The target is ribonuclease VapC from the Terrabacteria group, a member of a family of RNA-cutting toxins.

Target sequence: MTRHLLDVNVVIALIDPLHVHHERAHAWFATRDAPWCTSPTVQNGVVRVVSHPKYPNTQPAPTVIASLASLAAQPDHEFLPDSVSLLDASVHTERLLASSQVTDTYLLHLAASYEARLATFDTRIVTAAVPSGAEVVFAIP

The binder is an antibody Fv with a heavy chain (HC) and a light chain (LC).

Starting design: VH: QVQLQESGPGLVKPSETLSLTCTVSGFTHPLFYVHWVRQAPGKGLEWLGVISVFGIAAYNTPFTSRLTISVDTSKNQFSLKLSSVTAADTAVYYCARDQGEEGVHWGQGTLVTVSS VL: EIVLTQSPDFQSVTPKEKVTITCRASQSVGNDLHWYQQKPDQSPKLLIKHATTLQSGIPSRFSGSGSGTDFTLTINSLEAEDAATYYCQQTYSNNHTFGQGTKLEIK

In silico complex, binder last:
Amino acid sequence: MTRHLLDVNVVIALIDPLHVHHERAHAWFATRDAPWCTSPTVQNGVVRVVSHPKYPNTQPAPTVIASLASLAAQPDHEFLPDSVSLLDASVHTERLLASSQVTDTYLLHLAASYEARLATFDTRIVTAAVPSGAEVVFAIP
Amino acid sequence: QVQLQESGPGLVKPSETLSLTCTVSGFTHPLFYVHWVRQAPGKGLEWLGVISVFGIAAYNTPFTSRLTISVDTSKNQFSLKLSSVTAADTAVYYCARDQGEEGVHWGQGTLVTVSS
Amino acid sequence: EIVLTQSPDFQSVTPKEKVTITCRASQSVGNDLHWYQQKPDQSPKLLIKHATTLQSGIPSRFSGSGSGTDFTLTINSLEAEDAATYYCQQTYSNNHTFGQGTKLEIK
Repeated sequence: MTRHLLDVNVVIALIDPLHVHHERAHAWFATRDAPWCTSPTVQNGVVRVVSHPKYPNTQPAPTVIASLASLAAQPDHEFLPDSVSLLDASVHTERLLASSQVTDTYLLHLAASYEARLATFDTRIVTAAVPSGAEVVFAIP
Repeated sequence: QVQLQESGPGLVKPSETLSLTCTVSGFTHPLFYVHWVRQAPGKGLEWLGVISVFGIAAYNTPFTSRLTISVDTSKNQFSLKLSSVTAADTAVYYCARDQGEEGVHWGQGTLVTVSS
Repeated sequence: EIVLTQSPDFQSVTPKEKVTITCRASQSVGNDLHWYQQKPDQSPKLLIKHATTLQSGIPSRFSGSGSGTDFTLTINSLEAEDAATYYCQQTYSNNHTFGQGTKLEIK
């Protein structure tokens, strides 16, 4: 079964009961049929976003970290080291056209390197810089 | 069968802290949210807040300075603490488990009276 | 804060009658509007989720409609057991709110 690396927003939707996609995230997660993964980039991204003063349901960083630890304790979690780089020769950097695409491009590359899929709510994610990147995307229903 | 049971003191003195526990059992899906809702005698429903099993909570705005909702997942226990209570806090307090696929299940409620 | 205003506050009804209860939101809540039934001395029971979705175990005589700001709960052919107070609830905003309630009594 193909593992799912969760993007930042999917993890936020799982832990924040007020997130607009919380019901989608929980419905999918409850019926998942494969291992699920986080990486340091995803974990740190979650803490940074949710602890930001302008996040609607903002939380202190220690609270977010404790919540992530609780989520990571759920069955079939696999920690994926950040073992790849946008500097890798296989990345088509000439197709990386905007700063807003950087994290998604990295996470697609990371997921592909582990033969995993990137679970996301965003059906319009730009995949061009990652070889076969469109096949790596998993859109949560 | 999903069951929720509220417990705690039925009488609390003014200015003290109201403390309640909701124990959740009989569920199949272990990832859910618990809401706290209260109802003053003869009045409508008032949402107090929500917490996920992962410990992130949110509160109804008037209560943000007095209300704490927490969870102990090892015991499936959800706690509510409301500080500096007055007679206006006299109500039946409900907990409710919200899990999209299994729906919403309510406890039977517990009356808390704030009186000297 | 999103205010939900129900109409009527109270209605005395005859069995087998069609009953409608309305809920108006002070601003759009999309379809994040839910209907609850509460019988005397009982906990609330969810009837309709997301404006129109009938919950498991709820009789088909109950239905919901509407979106945005105007919502309706309908009971086709009222039964004596339907005597209760009905609440709408919105979950669109971070402050979830309930309507003031509509009490139905049997004539």

The site spans target helices and loops, roughly L14 to A30 and P56 to Q74. Binder residues carry HC or LC, and numbering runs sequentially along each chain rather than by an antibody scheme. All structures and binding effects here are computed, and only experiments could confirm them.

## Candidate 1: HC A57L

HC A57, in CDR-H2, hydrogen-bonds to target Q59 through its backbone. Does HC A57L affect binding?

Prediction: It seems to; binding weakens relative to the starting design, which remains the current lead.

The backbone bond survives. Contacts form elsewhere with target L18 and P56, but HC Y33 loses its packing and hydrogen bond with target H26. The larger side chain may shift how the antibody sits.

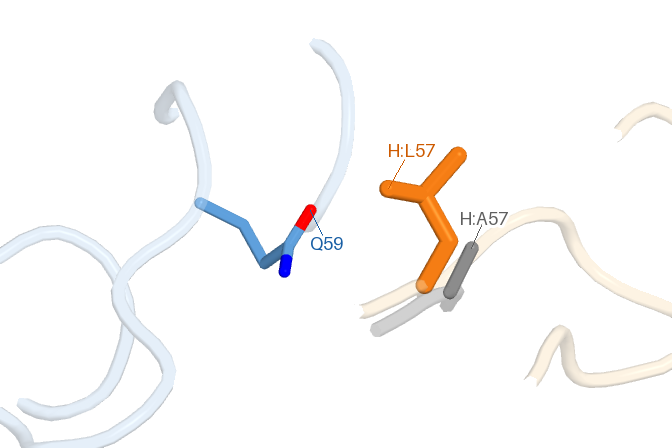
HC A57L beside target Q59, with the old side chain gray, the new one orange and target residues blue. These views use one predicted model apiece and draw its polar contacts as dashes; some don't hold up in repeat predictions, and the text doesn't count them.

## Candidate 2: HC V50T

HC V50, in CDR-H2, rests against target P17. Does HC V50T send binding up, down or leave it flat?

Prediction: Down.

Threonine still meets target P17, but swaps a methyl for a hydroxyl, probably a poor match for the nonpolar proline ring.

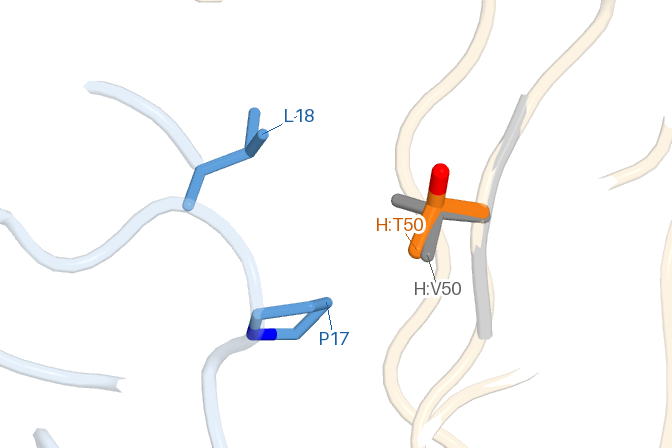
HC V50T with target P17 and L18.

## Candidate 3: LC N94S

LC N94, in CDR-L3, lies against target L18. Is binding lower or higher after LC N94S?

Prediction: Neither; essentially the same, so asparagine stays.

The shorter serine only grazes target L18, suggesting that this packing contributes little.

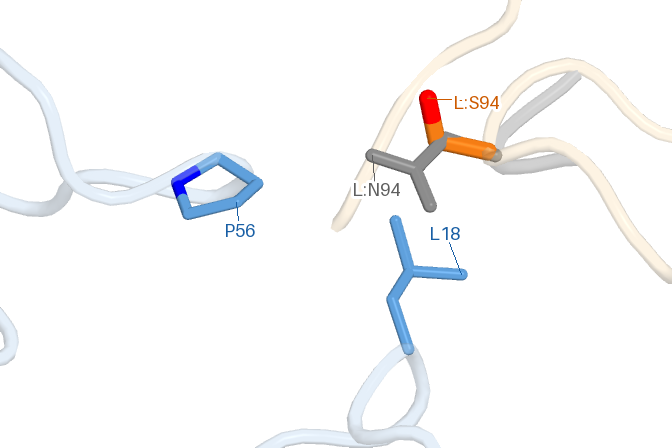
LC N94S with target L18 and P56.

## Candidate 4: HC I56H

HC I56, in CDR-H2, nestles among target I15, P17, Q59 and S67. Does HC I56H alter binding?

Prediction: It seems to; binding weakens sharply.

The complex cannot be modelled reliably, so the new contacts are unknown. A polar imidazole may be costly to bury beside target I15 and P17.

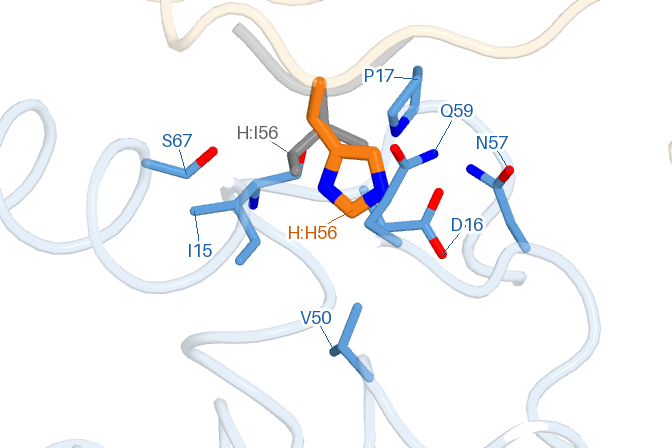
HC I56H with target I15, P17, Q59, S67 and neighbours.

## Candidate 5: HC L31M

HC L31, in CDR-H1, contacts target F29 and Q74. Up, down or flat: where does HC L31M take binding?

Prediction: Flat, and leucine stays.

Flexible methionine keeps both contacts and also reaches target H26, without evident benefit.

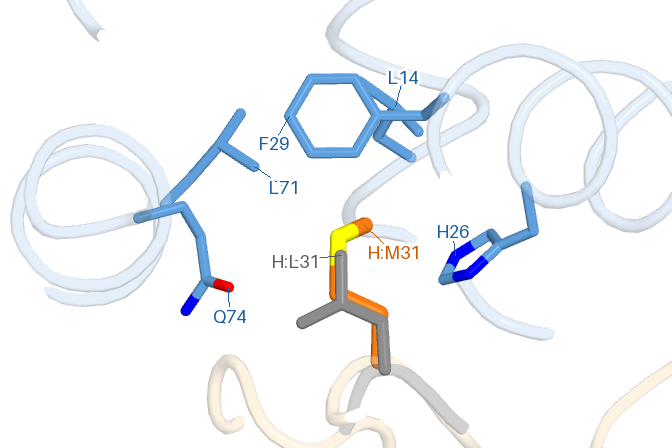
HC L31M with target H26, F29, Q74 and neighbours.

## Candidate 6: HC G100V

HC G100, in CDR-H3, makes no consistent contact with the target. Is binding lower or higher after HC G100V?

Prediction: Higher. This becomes the current lead.

Valine settles against target E23, H26 and A27. It probably helps by covering a helix surface that glycine leaves open, and may also stiffen the loop.

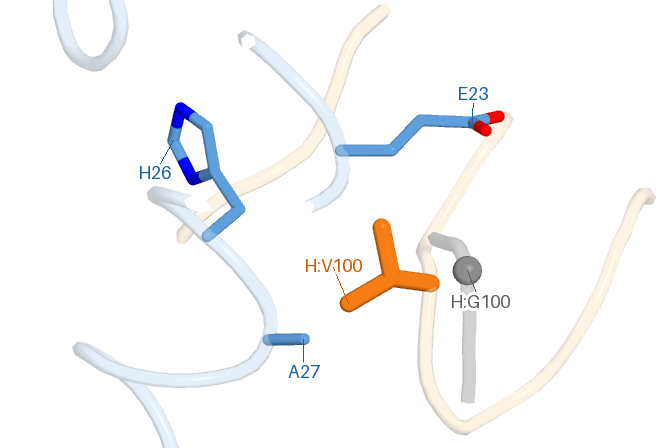
HC G100V with target E23, H26 and A27.

## Candidate 7: HC E101W

HC E101, next along CDR-H3, just brushes target A27. Does HC E101W affect binding?

Prediction: It doesn't appear to, and the change is set aside.

Tryptophan lies against target A27 and T31 and hydrogen-bonds to the A27 backbone. Meanwhile, HC D98 comes near target E23, and repulsion between these acids may offset the gain.

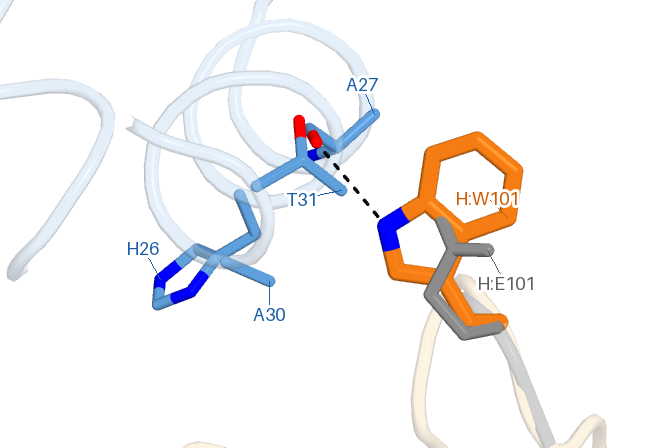
HC E101W with target H26, A27, A30 and T31.

## Candidate 8: HC A58G and HC E101V

HC A58, in CDR-H2, sits against target L18, while HC E101 skims target A27. With HC A58G and HC E101V together, is binding up, down or flat?

Prediction: Up. Both changes join the current lead.

The new residues make only faint contact, glycine with target L18 and N57, valine with target A30. However, HC W47 and HC V50 now pack against target L18, and the HC A57 backbone hydrogen-bonds to target N57. Removing a methyl may allow a closer fit, and removing a negative charge may help too, but neither change can be credited alone.

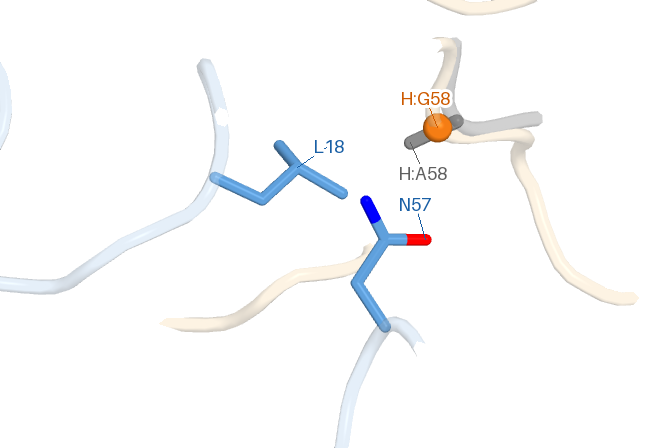
HC A58G with target L18 and N57.

## Candidate 9: HC F54I

HC F54, in CDR-H2, fits among target L14, I15, S70, L71 and Q74, its backbone hydrogen-bonded to target S67. Is binding lower or higher after HC F54I?

Prediction: Lower, so phenylalanine stays.

Isoleucine loses target L14 and Q74 but keeps the rest. Its branching close to the backbone may fit this pocket awkwardly.

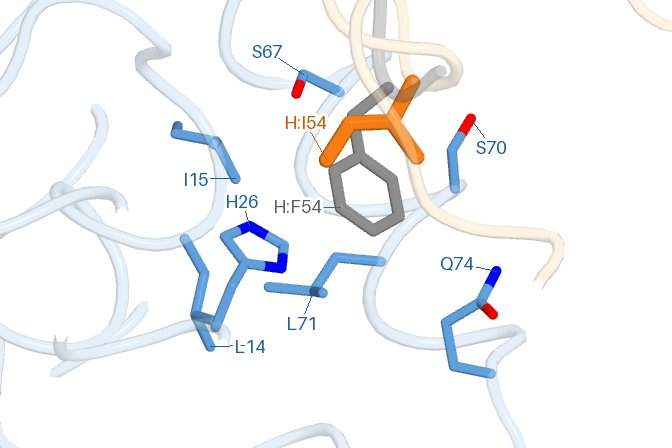
HC F54I with target L14, I15, S70, L71, Q74 and neighbours.

## Candidate 10: HC Y33D

HC Y33, in CDR-H1, touches target P17, H22 and H26 and hydrogen-bonds to the last. Does HC Y33D make a difference to binding?

Prediction: It seems to; binding improves, and the current lead takes the change.

Aspartate gives up target P17 and H26, but stays against target H22 and gains a hydrogen bond to it. A carboxylate plausibly suits histidine, which can donate a hydrogen bond and sometimes carries positive charge.

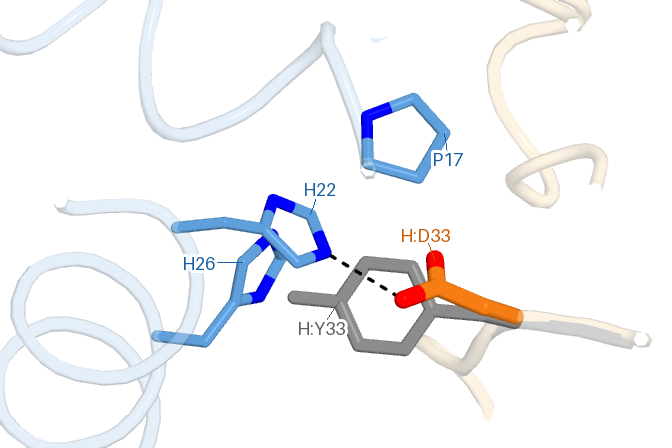
HC Y33D with target P17, H22 and H26.

## Candidate 11: HC I56F

In the current lead, HC I56 contacts target I15, D16, P17, Q59 and S67. Up, down or flat: how does binding respond to HC I56F?

Prediction: Flat, so isoleucine stays.

Phenylalanine keeps those contacts and adds target V50, while HC F54 gains packing against target S67. Since a ring fits here, histidine's earlier penalty probably reflects polarity more than size.

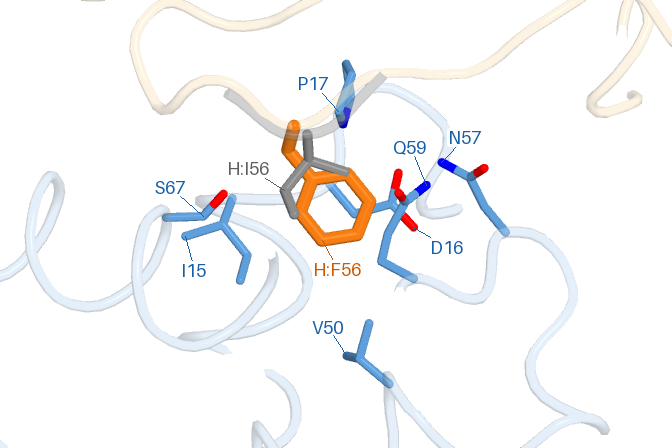
HC I56F with target I15, D16, P17, V50, N57, Q59 and S67.

## Candidate 12: LC H96L

LC H96, in CDR-L3, leans on target L18. Is binding lower or higher after LC H96L?

Prediction: Neither; it is about the same, and histidine stays.

Leucine scarcely reaches target L18, and HC W47 loses its packing there. HC D98 also moves away from target E23, so reduced repulsion may balance the loss.

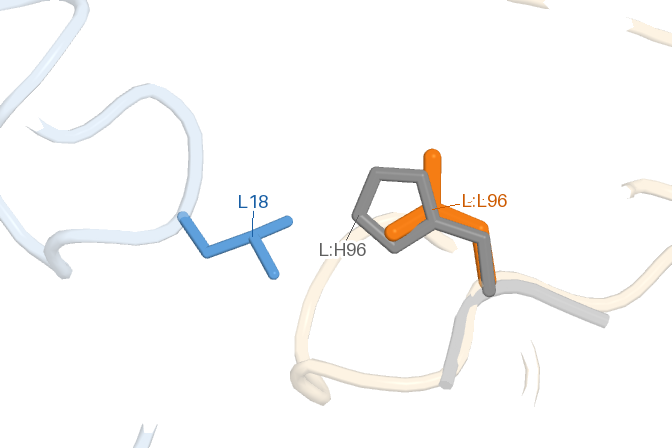
LC H96L with target L18.

## Candidate 13: HC L31I

HC L31 still contacts target F29 and Q74. Does HC L31I affect binding?

Prediction: Apparently not; the current lead stands.

Isoleucine keeps both contacts, though HC F54 loses target L14. Together with methionine, this suggests a position tolerant of similarly sized nonpolar side chains.

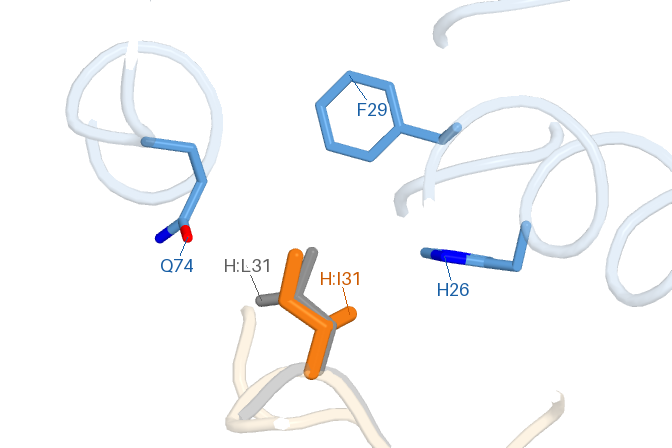
HC L31I with target H26, F29 and Q74.

## Candidate 14: HC F54L

HC F54 still occupies the pocket of target L14, I15, S70, L71 and Q74. Is binding up, down or flat with HC F54L?

Prediction: Flat, and phenylalanine is retained.

Like isoleucine, leucine keeps the backbone bond to target S67 and loses target L14 and Q74. In addition, HC S52 loses its hydrogen bond to target I15, and HC I56 its contact with target D16. The contacts therefore don't explain why leucine fares better than isoleucine; side-chain shape may.

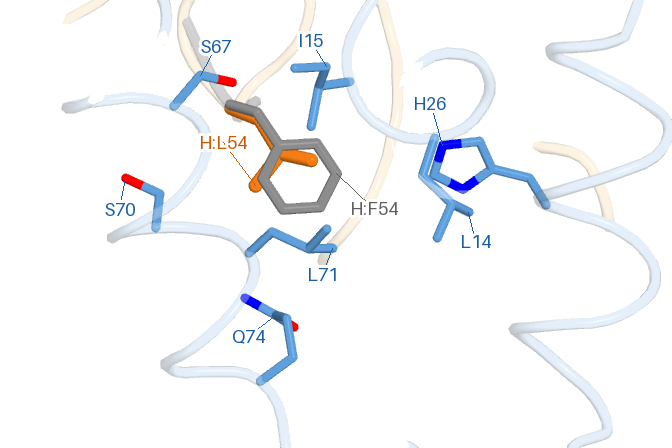
HC F54L with target L14, I15, S70, L71, Q74 and neighbours.

## What this target wants

The best design overall is candidate 10, carrying HC Y33D, A58G, G100V and E101V. Its predicted binding is far better than that of the start.

Final design: VH: QVQLQESGPGLVKPSETLSLTCTVSGFTHPLFDVHWVRQAPGKGLEWLGVISVFGIAGYNTPFTSRLTISVDTSKNQFSLKLSSVTAADTAVYYCARDQVVEGVHWGQGTLVTVSS VL: EIVLTQSPDFQSVTPKEKVTITCRASQSVGNDLHWYQQKPDQSPKLLIKHATTLQSGIPSRFSGSGSGTDFTLTINSLEAEDAATYYCQQTYSNNHTFGQGTKLEIK

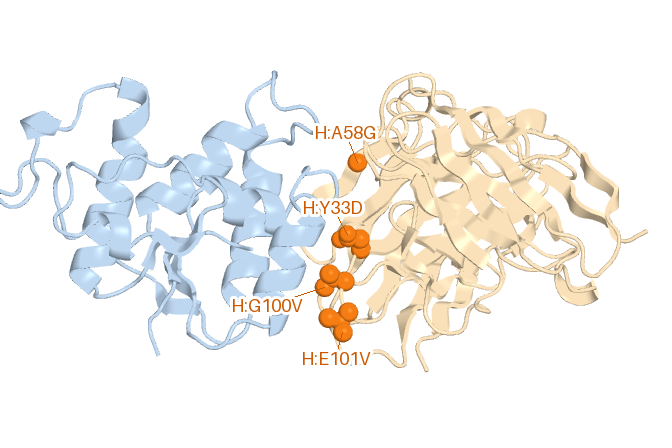
The final complex, with the target pale blue, the binder pale orange and side chains that differ from the start as orange spheres.

The predictions favor a nonpolar CDR-H2 core over target I15, P17 and L71: valine at HC 50, phenylalanine or leucine at HC 54, and isoleucine or phenylalanine at HC 56. Around it, they favor aspartate at HC 33 facing target H22, valine at HC 100 against target H26 and A27, and glycine at HC 58 together with valine at HC 101. LC K49 forms a modelled salt bridge with target E23 and LC H50 a hydrogen bond, though neither position is varied.

HC 31, LC 94 and LC 96 tolerate the changes tried, and extra contacts alone do not assure better predicted binding. The predictions argue against polar replacements at HC 50 and HC 56, isoleucine at HC 54, and leucine's added bulk at HC 57.